# Interface mutations in a nanobody designed against a bacterial plasmid-related protein

The target is a bacterial plasmid-related protein, with the sequence: MSIITCDTPRCALDESAWRALCETAAAQAMKGCGLSHDYYVERFSSAIDTQLGRLPESQRAQALQIAQKWDYATPAARQEAQDWNAENGYCSHGIELGYCPAGCDSY

The starting binder is a nanobody (VHH), with the sequence: QLQLVESGGGLVQAGGSMRLSCAASGTSSISMMGWHRQAPGKQRELVARIFHHITAADDSVKGRFTISRDNTKNTVYLQMNSLKVEDTAVYYCAAHAPSEDNPYSYILYWGQGTQVTVSS

Folding the sequences together gives this model.
Amino acid sequence: MSIITCDTPRCALDESAWRALCETAAAQAMKGCGLSHDYYVERFSSAIDTQLGRLPESQRAQALQIAQKWDYATPAARQEAQDWNAENGYCSHGIELGYCPAGCDSY
Amino acid sequence: QLQLVESGGGLVQAGGSMRLSCAASGTSSISMMGWHRQAPGKQRELVARIFHHITAADDSVKGRFTISRDNTKNTVYLQMNSLKVEDTAVYYCAAHAPSEDNPYSYILYWGQGTQVTVSS
């Protein structure tokens, strides 16, 4: 992965390498998320945030746009989703509280 | 609103094979898809799921069940081989997709279920 060694404005993002990195991060995030899409998104997005910090600033917008294919979300967007779930009676698995097989109504 | 329709269930003898299908319609923003099952008197449990090329299966079915997805038809399949009586359950297709009111909040949608009965 050589994309982090280029900091000039004309350096293009290596899209193939970035997509491979996203796929690896998504596979890792899926191993621990159980039924929770929200937990998957948090784990995936945190891993992507770490890798974004290693890219030249000029490449970060495109890298983020690509990562959205795997459901990348900012901390603000994740918080908004969790707030919406709580306001509308859904758990982090996207299931109505009280009906989730994982017992999410214990909060 | 996302709709999921399962097909392919039925009666099969132990050691046999069966393929379940689940067609999704009503939105193009589907994230993870998968299969869950619920045996009589038990809680619904995850069997297998797929997201892009990434698949996972519960340890109890690993090596026997394979999940796959045809993106051109928005359809997920569960190939079940070497079936055991313990695999008897209602099998539900499930998919995460954004709610209509918040694009970042993913709701788990369910199909109606299809019965799989494995006889000895």

The site on the target combines helical residues, including A26, A27, M30, Y40 and W70, with a loop around L35 and a further surface running from A77 to I95. In the starting design, CDR1 approaches the target's H37, Y40 and D71, CDR2 covers M30 and W70, and CDR3 extends from H37 to W84 and Y90. Residues are numbered sequentially along each chain, without an antibody numbering scheme.

All structures and effects come from comparing computed models of the interface; none is measured. Each design is made from, and compared with, the best so far, called the reference.

## F51->R and I54->H

The F51->R, I54->H variant shows far poorer predicted binding. In the starting CDR2, F51 rests against the target's M30, Y40 and W70, and I54 against A26, A27 and M30. The variant cannot be placed reliably, plausibly because this largely nonpolar surface offers little compensation for burying charged or polar groups.

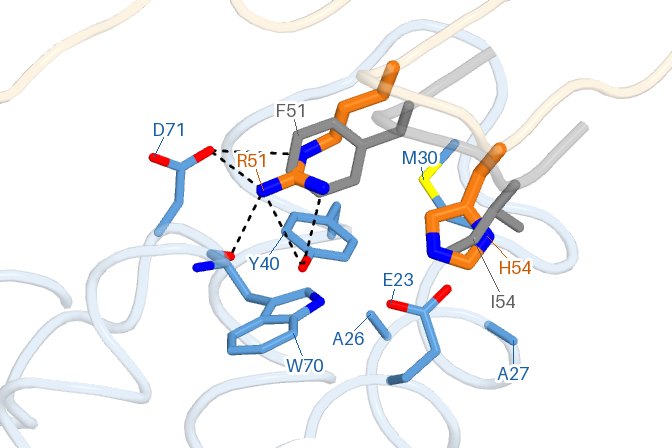
F51->R and I54->H near target M30, Y40 and W70, with old side chains in gray, new ones in orange and target residues in blue. Here and below, any dashes link polar atoms that lie close in one sampled model; the description keeps to bonds found in a majority of the models.

## M32->V and Y106->T

Engineered into the reference, M32->V and Y106->T greatly loosen modelled binding. M32 in CDR1 originally touches target Y40, while Y106 in CDR3 lies against target H37 and hydrogen-bonds to D71. The shorter replacements may fail to reach these partners, although no dependable pose is available to check this.

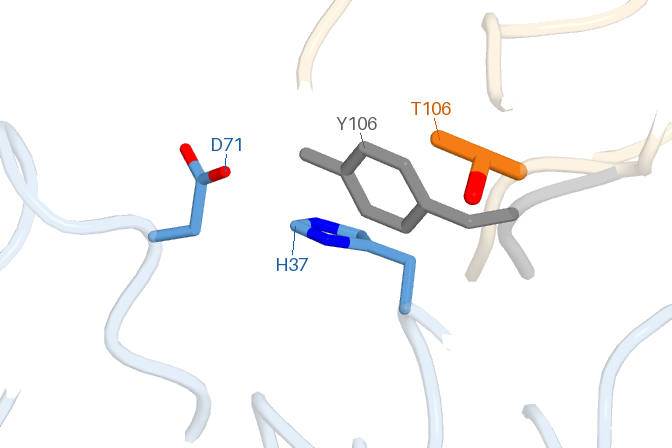
Y106->T beside target H37 and D71.

## R49->M, N102->H and S105->V

The expected effect of R49->M, N102->H and S105->V on affinity is beneficial. In CDR2, methionine gives up arginine's hydrogen bonds to the target backbone at M30 and G34, and lies against M30 and C33. In CDR3, H102 adds target E80 to its W84 contact, while V105 keeps A81 and W84 but loses serine's bond to N85. Binder L108 and W110 also reach target L35. Added packing may outweigh the lost bonds, and all three mutations enter the reference.

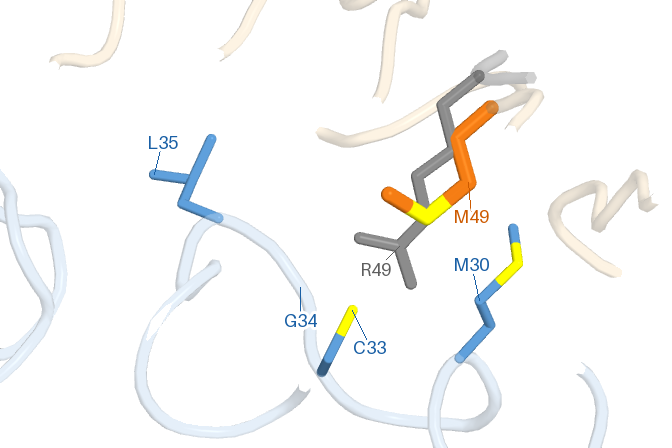
R49->M beside target M30, C33, G34 and L35.

## F51->L and V105->A

The F51->L, V105->A variant shows much poorer computed binding. L51 retains the target's Y40 and W70 but loses M30 and D71, whereas A105 keeps both of valine's partners. Binder L108 and W110 also leave target L35. The lost aromatic ring is the likelier cause, though the pair does not isolate it.

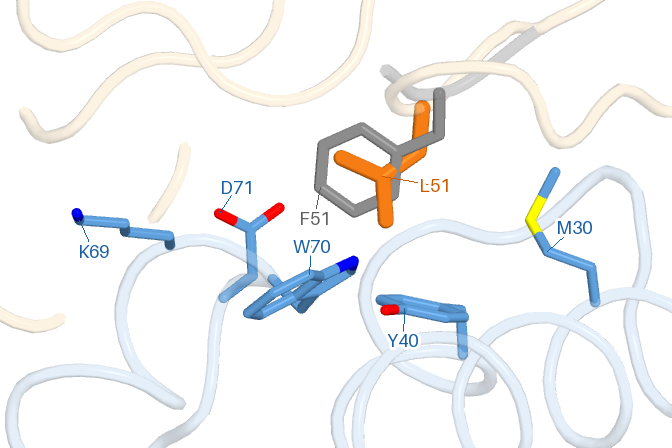
F51->L among target M30, Y40, W70 and D71.

## F51->L and I54->Y

Introduced together, F51->L and I54->Y are predicted to loosen binding sharply. Y54 makes new hydrogen bonds to target E23 and W70, but the pose shifts, L51 touches only target Y40, and binder H52 no longer leans on target K69. The added bonds apparently cannot repay the disturbed fit of CDR2.

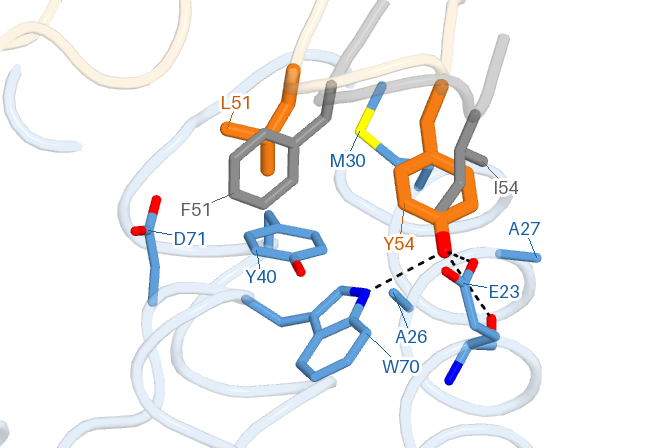
I54->Y and F51->L near target E23, M30, Y40 and W70.

## I54->F and L108->T

The modelled effect of I54->F and L108->T on affinity is detrimental. F54 reaches the same target residues as isoleucine, while T108 in CDR3 loses leucine's hold on target L35 and I95 and finds no stable substitute. The binder also shifts. Either the added bulk at 54 or the reduced nonpolar surface at 108 could be responsible.

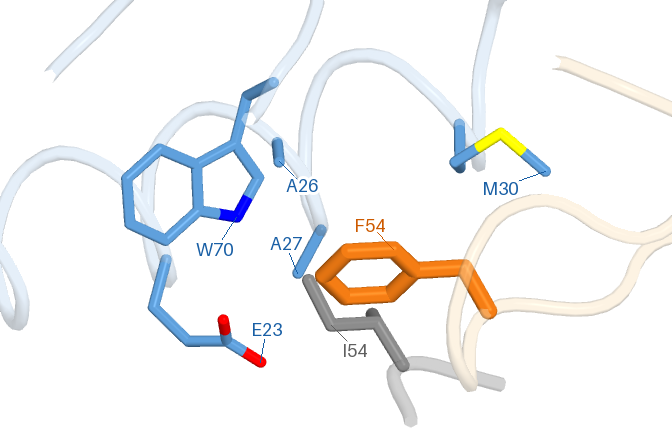
I54->F against target E23, A26, A27 and M30.

## I50->L and Y106->N

The I50->L, Y106->N variant shows far poorer binding in the prediction, and its pose is uncertain. I50 in CDR2 only grazes target M30 in the reference, whereas Y106 engages both H37 and D71. Removing the tyrosine is the more direct explanation, although leucine at 50 might alter the shape of CDR2.

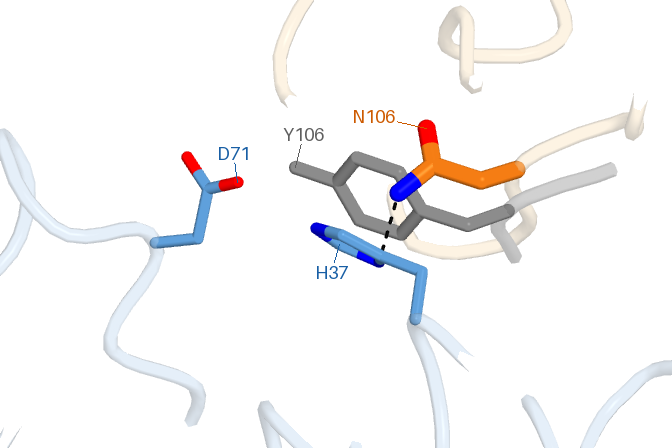
Y106->N beside target H37 and D71.

## V105->I and Y106->G

Built into the reference, V105->I and Y106->G severely loosen computed binding, leaving no reliable pose. Isoleucine enlarges the side chain facing target A81 and W84, and glycine removes the one facing H37 and D71. Glycine also frees the backbone, which may make CDR3 harder to hold in place.

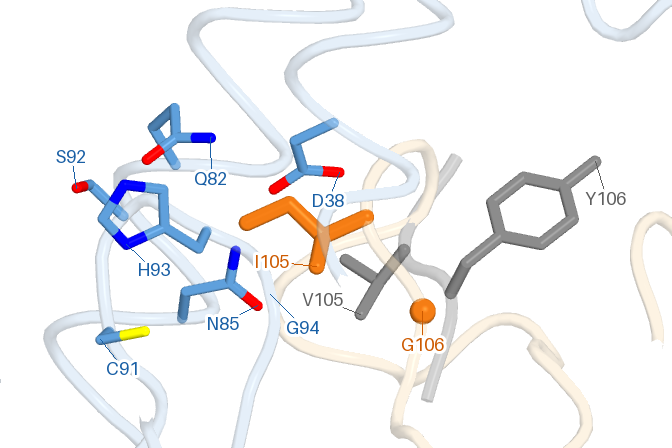
V105->I and Y106->G laid onto the reference pose, near target D38, N85, S92 and H93.

## M49->R, F51->L and Y104->H

For M49->R, F51->L and Y104->H, the predicted effect on affinity is unfavorable. The restored arginine regains its bond to the backbone of target G34 but loses C33, and L51 again misses target M30 and D71. In CDR3, H104 keeps target A77, while I107 leaves target Y90. Thinner CDR2 packing is a reasonable explanation, though the contributions cannot be separated.

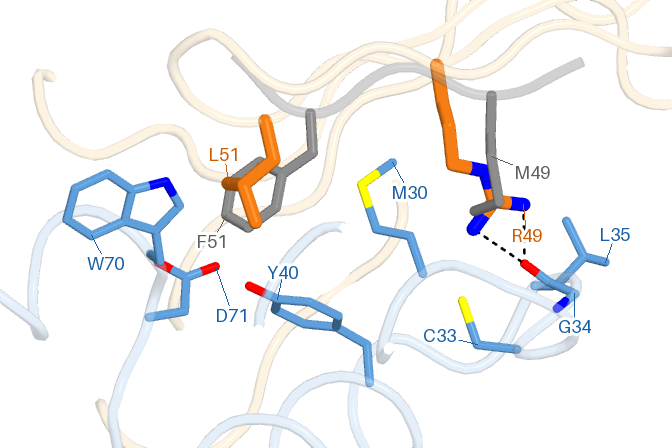
F51->L and M49->R near target M30, C33, G34 and W70.

## A56->D and I107->R

The A56->D, I107->R variant shows better predicted binding. R107 in CDR3 preserves the packing against target Y90 and adds a hydrogen bond to it, as its long aliphatic stem and polar tip allow. D56 in CDR2 brushes target M30 and K31, where alanine had no consistent partner, and may benefit from the lysine's opposite charge. Binder M32 also gains target H37. Both mutations are carried forward.

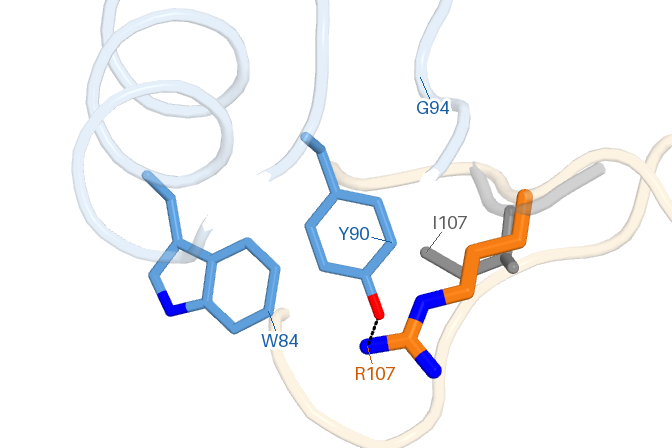
I107->R beside target W84, Y90 and G94.

## M32->I and H96->N

Engineered into the reference, M32->I and H96->N tighten modelled binding. I32 keeps target Y40 and exchanges C33 and H37 for the nonpolar M30 and L35. N96 in CDR3 stays against target H37 and adds a hydrogen bond to the backbone of L35. Binder L46 and M49 also close on L35, although W110 leaves it and S31 loses its bond to H37. A better enclosure of this target leucine may explain the gain, and both mutations join the reference.

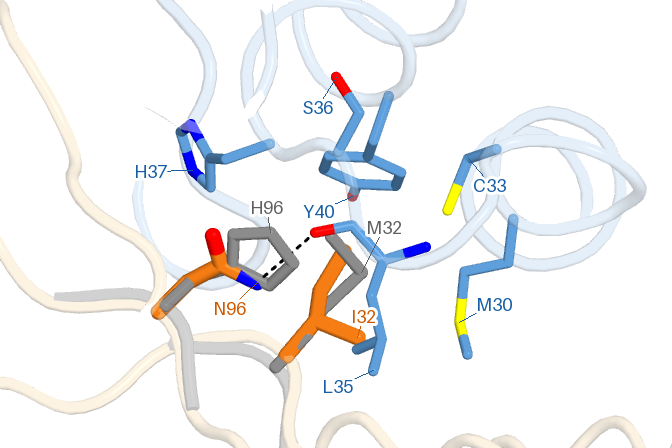
M32->I and H96->N among target M30, L35, H37 and Y40.

## N96->V and Y106->N

The expected effect of N96->V and Y106->N on affinity is strongly detrimental. Both new residues still touch target H37, but valine's side chain cannot hydrogen-bond to the L35 backbone. Binder S31, R44 and L46 also lose their respective links to target D71, P101 and L35, suggesting a disturbance that spreads beyond the mutated positions.

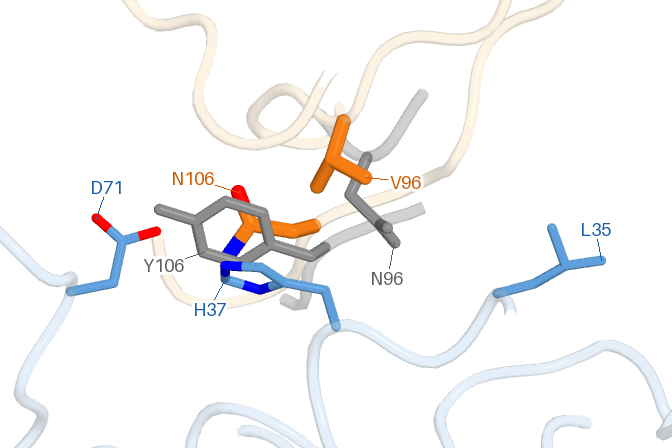
Y106->N and N96->V near target L35, H37 and D71.

## M49->L and I54->Y

The M49->L, I54->Y variant shows poorer computed binding. Both residues keep target M30, but L49 trades C33 and L35 for G34, and Y54 loses E23 and A26. Contacts elsewhere are both gained and lost. Flexible methionine and compact isoleucine may simply follow this surface more closely.

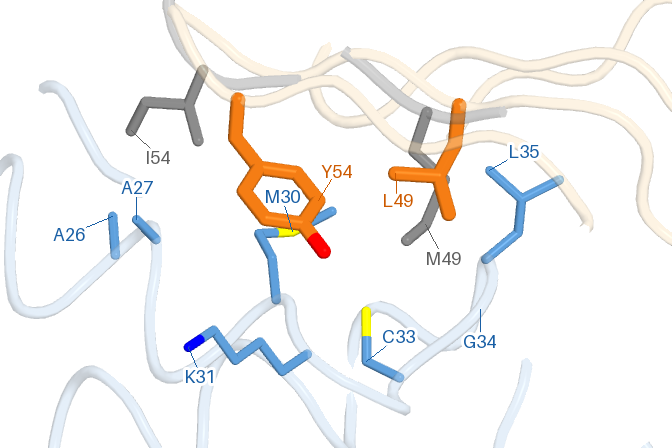
I54->Y and M49->L along target A26, A27, M30, C33 and L35.

## S31->D and I54->P

Placed in the reference, S31->D and I54->P are expected to loosen binding greatly. No trustworthy pose emerges, so any explanation rests on the old contacts. S31 in CDR1 hydrogen-bonds to target D71, which an aspartate would probably repel. Proline at 54 could distort CDR2 and cover less of the target helix.

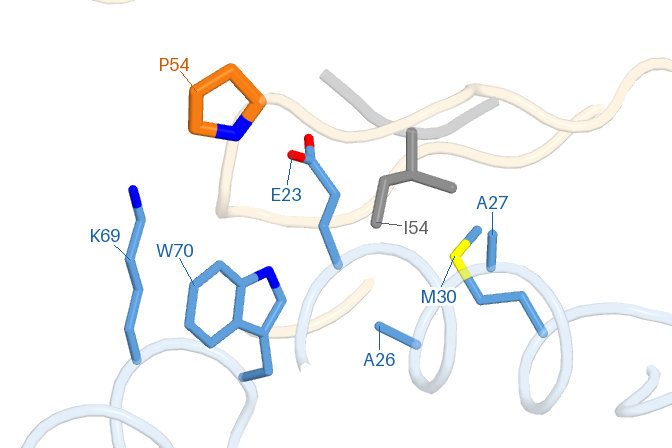
I54->P laid onto the reference pose, near target E23, A26, A27 and M30.

## A94->V and L108->I

The computed effect of A94->V and L108->I, both in CDR3, is detrimental to affinity. V94 loses alanine's marginal contact with target L35. I108 keeps L35 and reaches I95, but loses both packing and a main-chain hydrogen bond with target H93. Binder I32, L46 and M49 also leave L35, although W110 returns to it. Branching close to the backbone may fit poorly here.

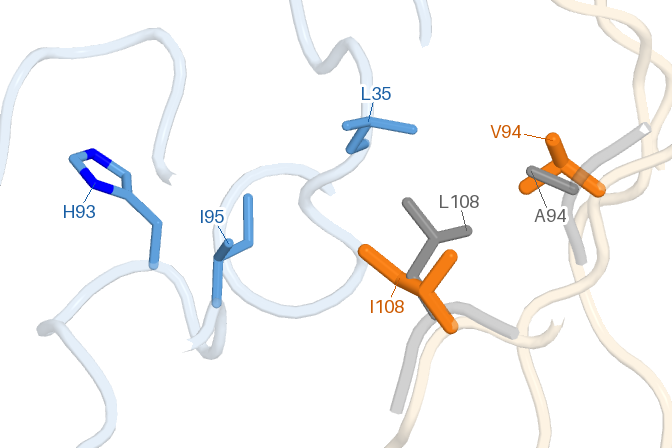
L108->I and A94->V near target L35, H93 and I95.

## I32->V and I54->E

The I32->V, I54->E variant shows much poorer modelled binding. V32 retains target L35 but no longer reaches M30 or Y40. E54 loses target E23 and A26, and binder S31 switches its hydrogen bond from target D71 to H37. Valine is probably too short, while glutamate brings a charge to a nonpolar patch bordered by the acidic E23.

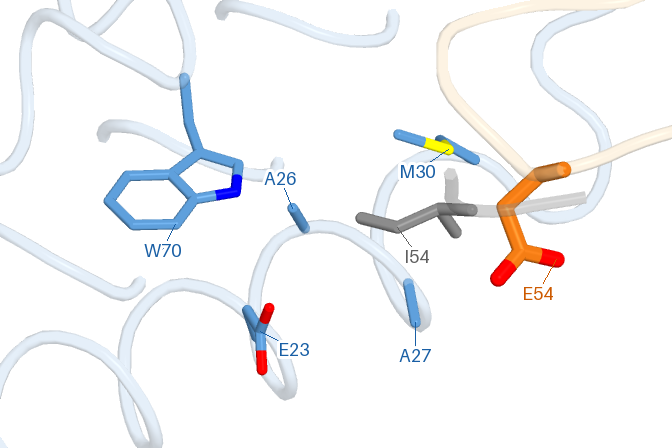
I54->E near target E23, A26, A27 and M30.

## N96->L and L108->W

Introduced into the reference, N96->L and L108->W markedly loosen predicted binding. L96 remains on target H37 but loses the bond to the L35 backbone. W108 makes its own bond to that backbone while giving up target H93, and binder I32 loses target L35 and Y40. The large indole may crowd the arrangement around L35.

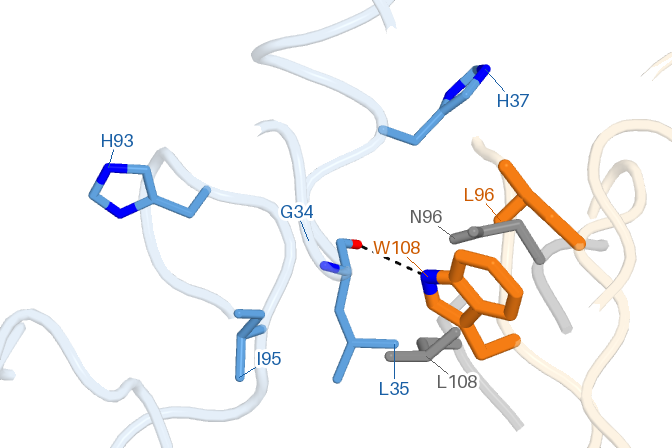
L108->W and N96->L near target L35, H37 and H93.

## H53->D, Y104->A and V105->A

Essentially no effect on affinity is expected from H53->D, Y104->A and V105->A, and the reference is retained. In CDR2, D53 replaces a hydrogen bond to target E23 with a nearby like charge. A104 only skims target E80 and A81, and A105 keeps W84 alone. The contacts do not explain the neutral result, which suggests that these side chains matter little or that their effects offset one another.

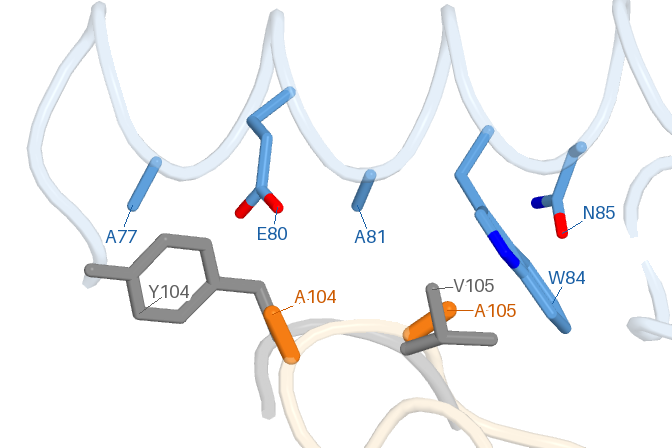
V105->A and Y104->A beside target A77, E80, A81 and W84.

## I32->R, I54->L and Y104->D

The I32->R, I54->L, Y104->D variant shows far poorer predicted binding. R32 hydrogen-bonds to the target backbone at G34, L35 and S36 but abandons M30 and Y40. L54 loses target E23, and D104 has no lasting contact. Burying arginine may cost more than its bonds return, although the other two mutations could contribute.

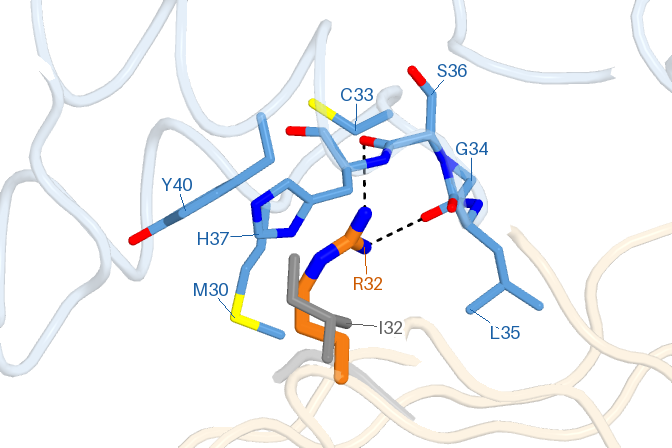
I32->R among target M30, G34, L35, S36 and Y40.

## The final design and what the target favors

The best design carries M32->I, R49->M, A56->D, H96->N, N102->H, S105->V and I107->R. Its interface is modelled with confidence, and its predicted binding is far better than that of the starting nanobody.

Its sequence is: QLQLVESGGGLVQAGGSMRLSCAASGTSSISIMGWHRQAPGKQRELVAMIFHHITDADDSVKGRFTISRDNTKNTVYLQMNSLKVEDTAVYYCAANAPSEDHPYVYRLYWGQGTQVTVSS

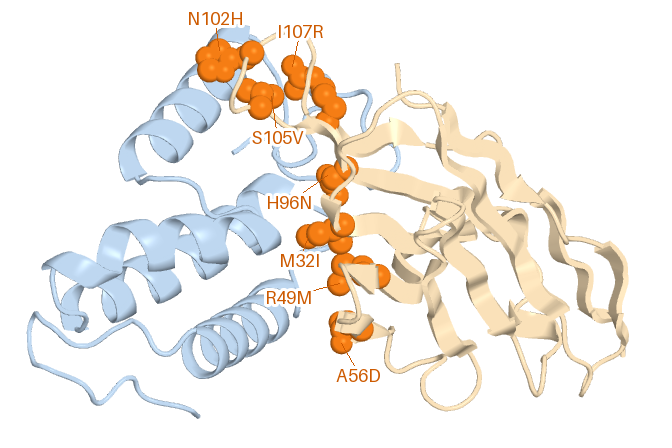
The final complex, with the target in pale blue, the binder in pale orange and side chains that differ from the start as orange spheres.

Because every design combines mutations, preferences at single positions remain inferences. The predictions favor a closely fitted nonpolar core: binder F51 over target M30, Y40 and W70, I54 against the helix at A26 and A27, and I32 and M49 bridging M30 and L35. Framework H36 and L46, with L108 from CDR3, complete the enclosure of target L35.

Around this core, they favor small neutral hydrogen-bonding residues, with binder S31 facing target D71 and N96 facing the L35 backbone. They also favor tyrosine at binder position 106 against target H37, arginine at 107 along Y90 and G94, and leucine at 108 beside H93. Binder H102 and V105 cover target W84, although positions 104 and 105 appear tolerant of alanine.

The predictions disfavor designs that replace the rings of binder F51 or Y106, exchange I54 or L108 even for an isomer, put valine or arginine at 32, or make 96 aliphatic. Extra hydrogen bonds accompany gains where the core packing survives, but do not rescue designs that sacrifice it.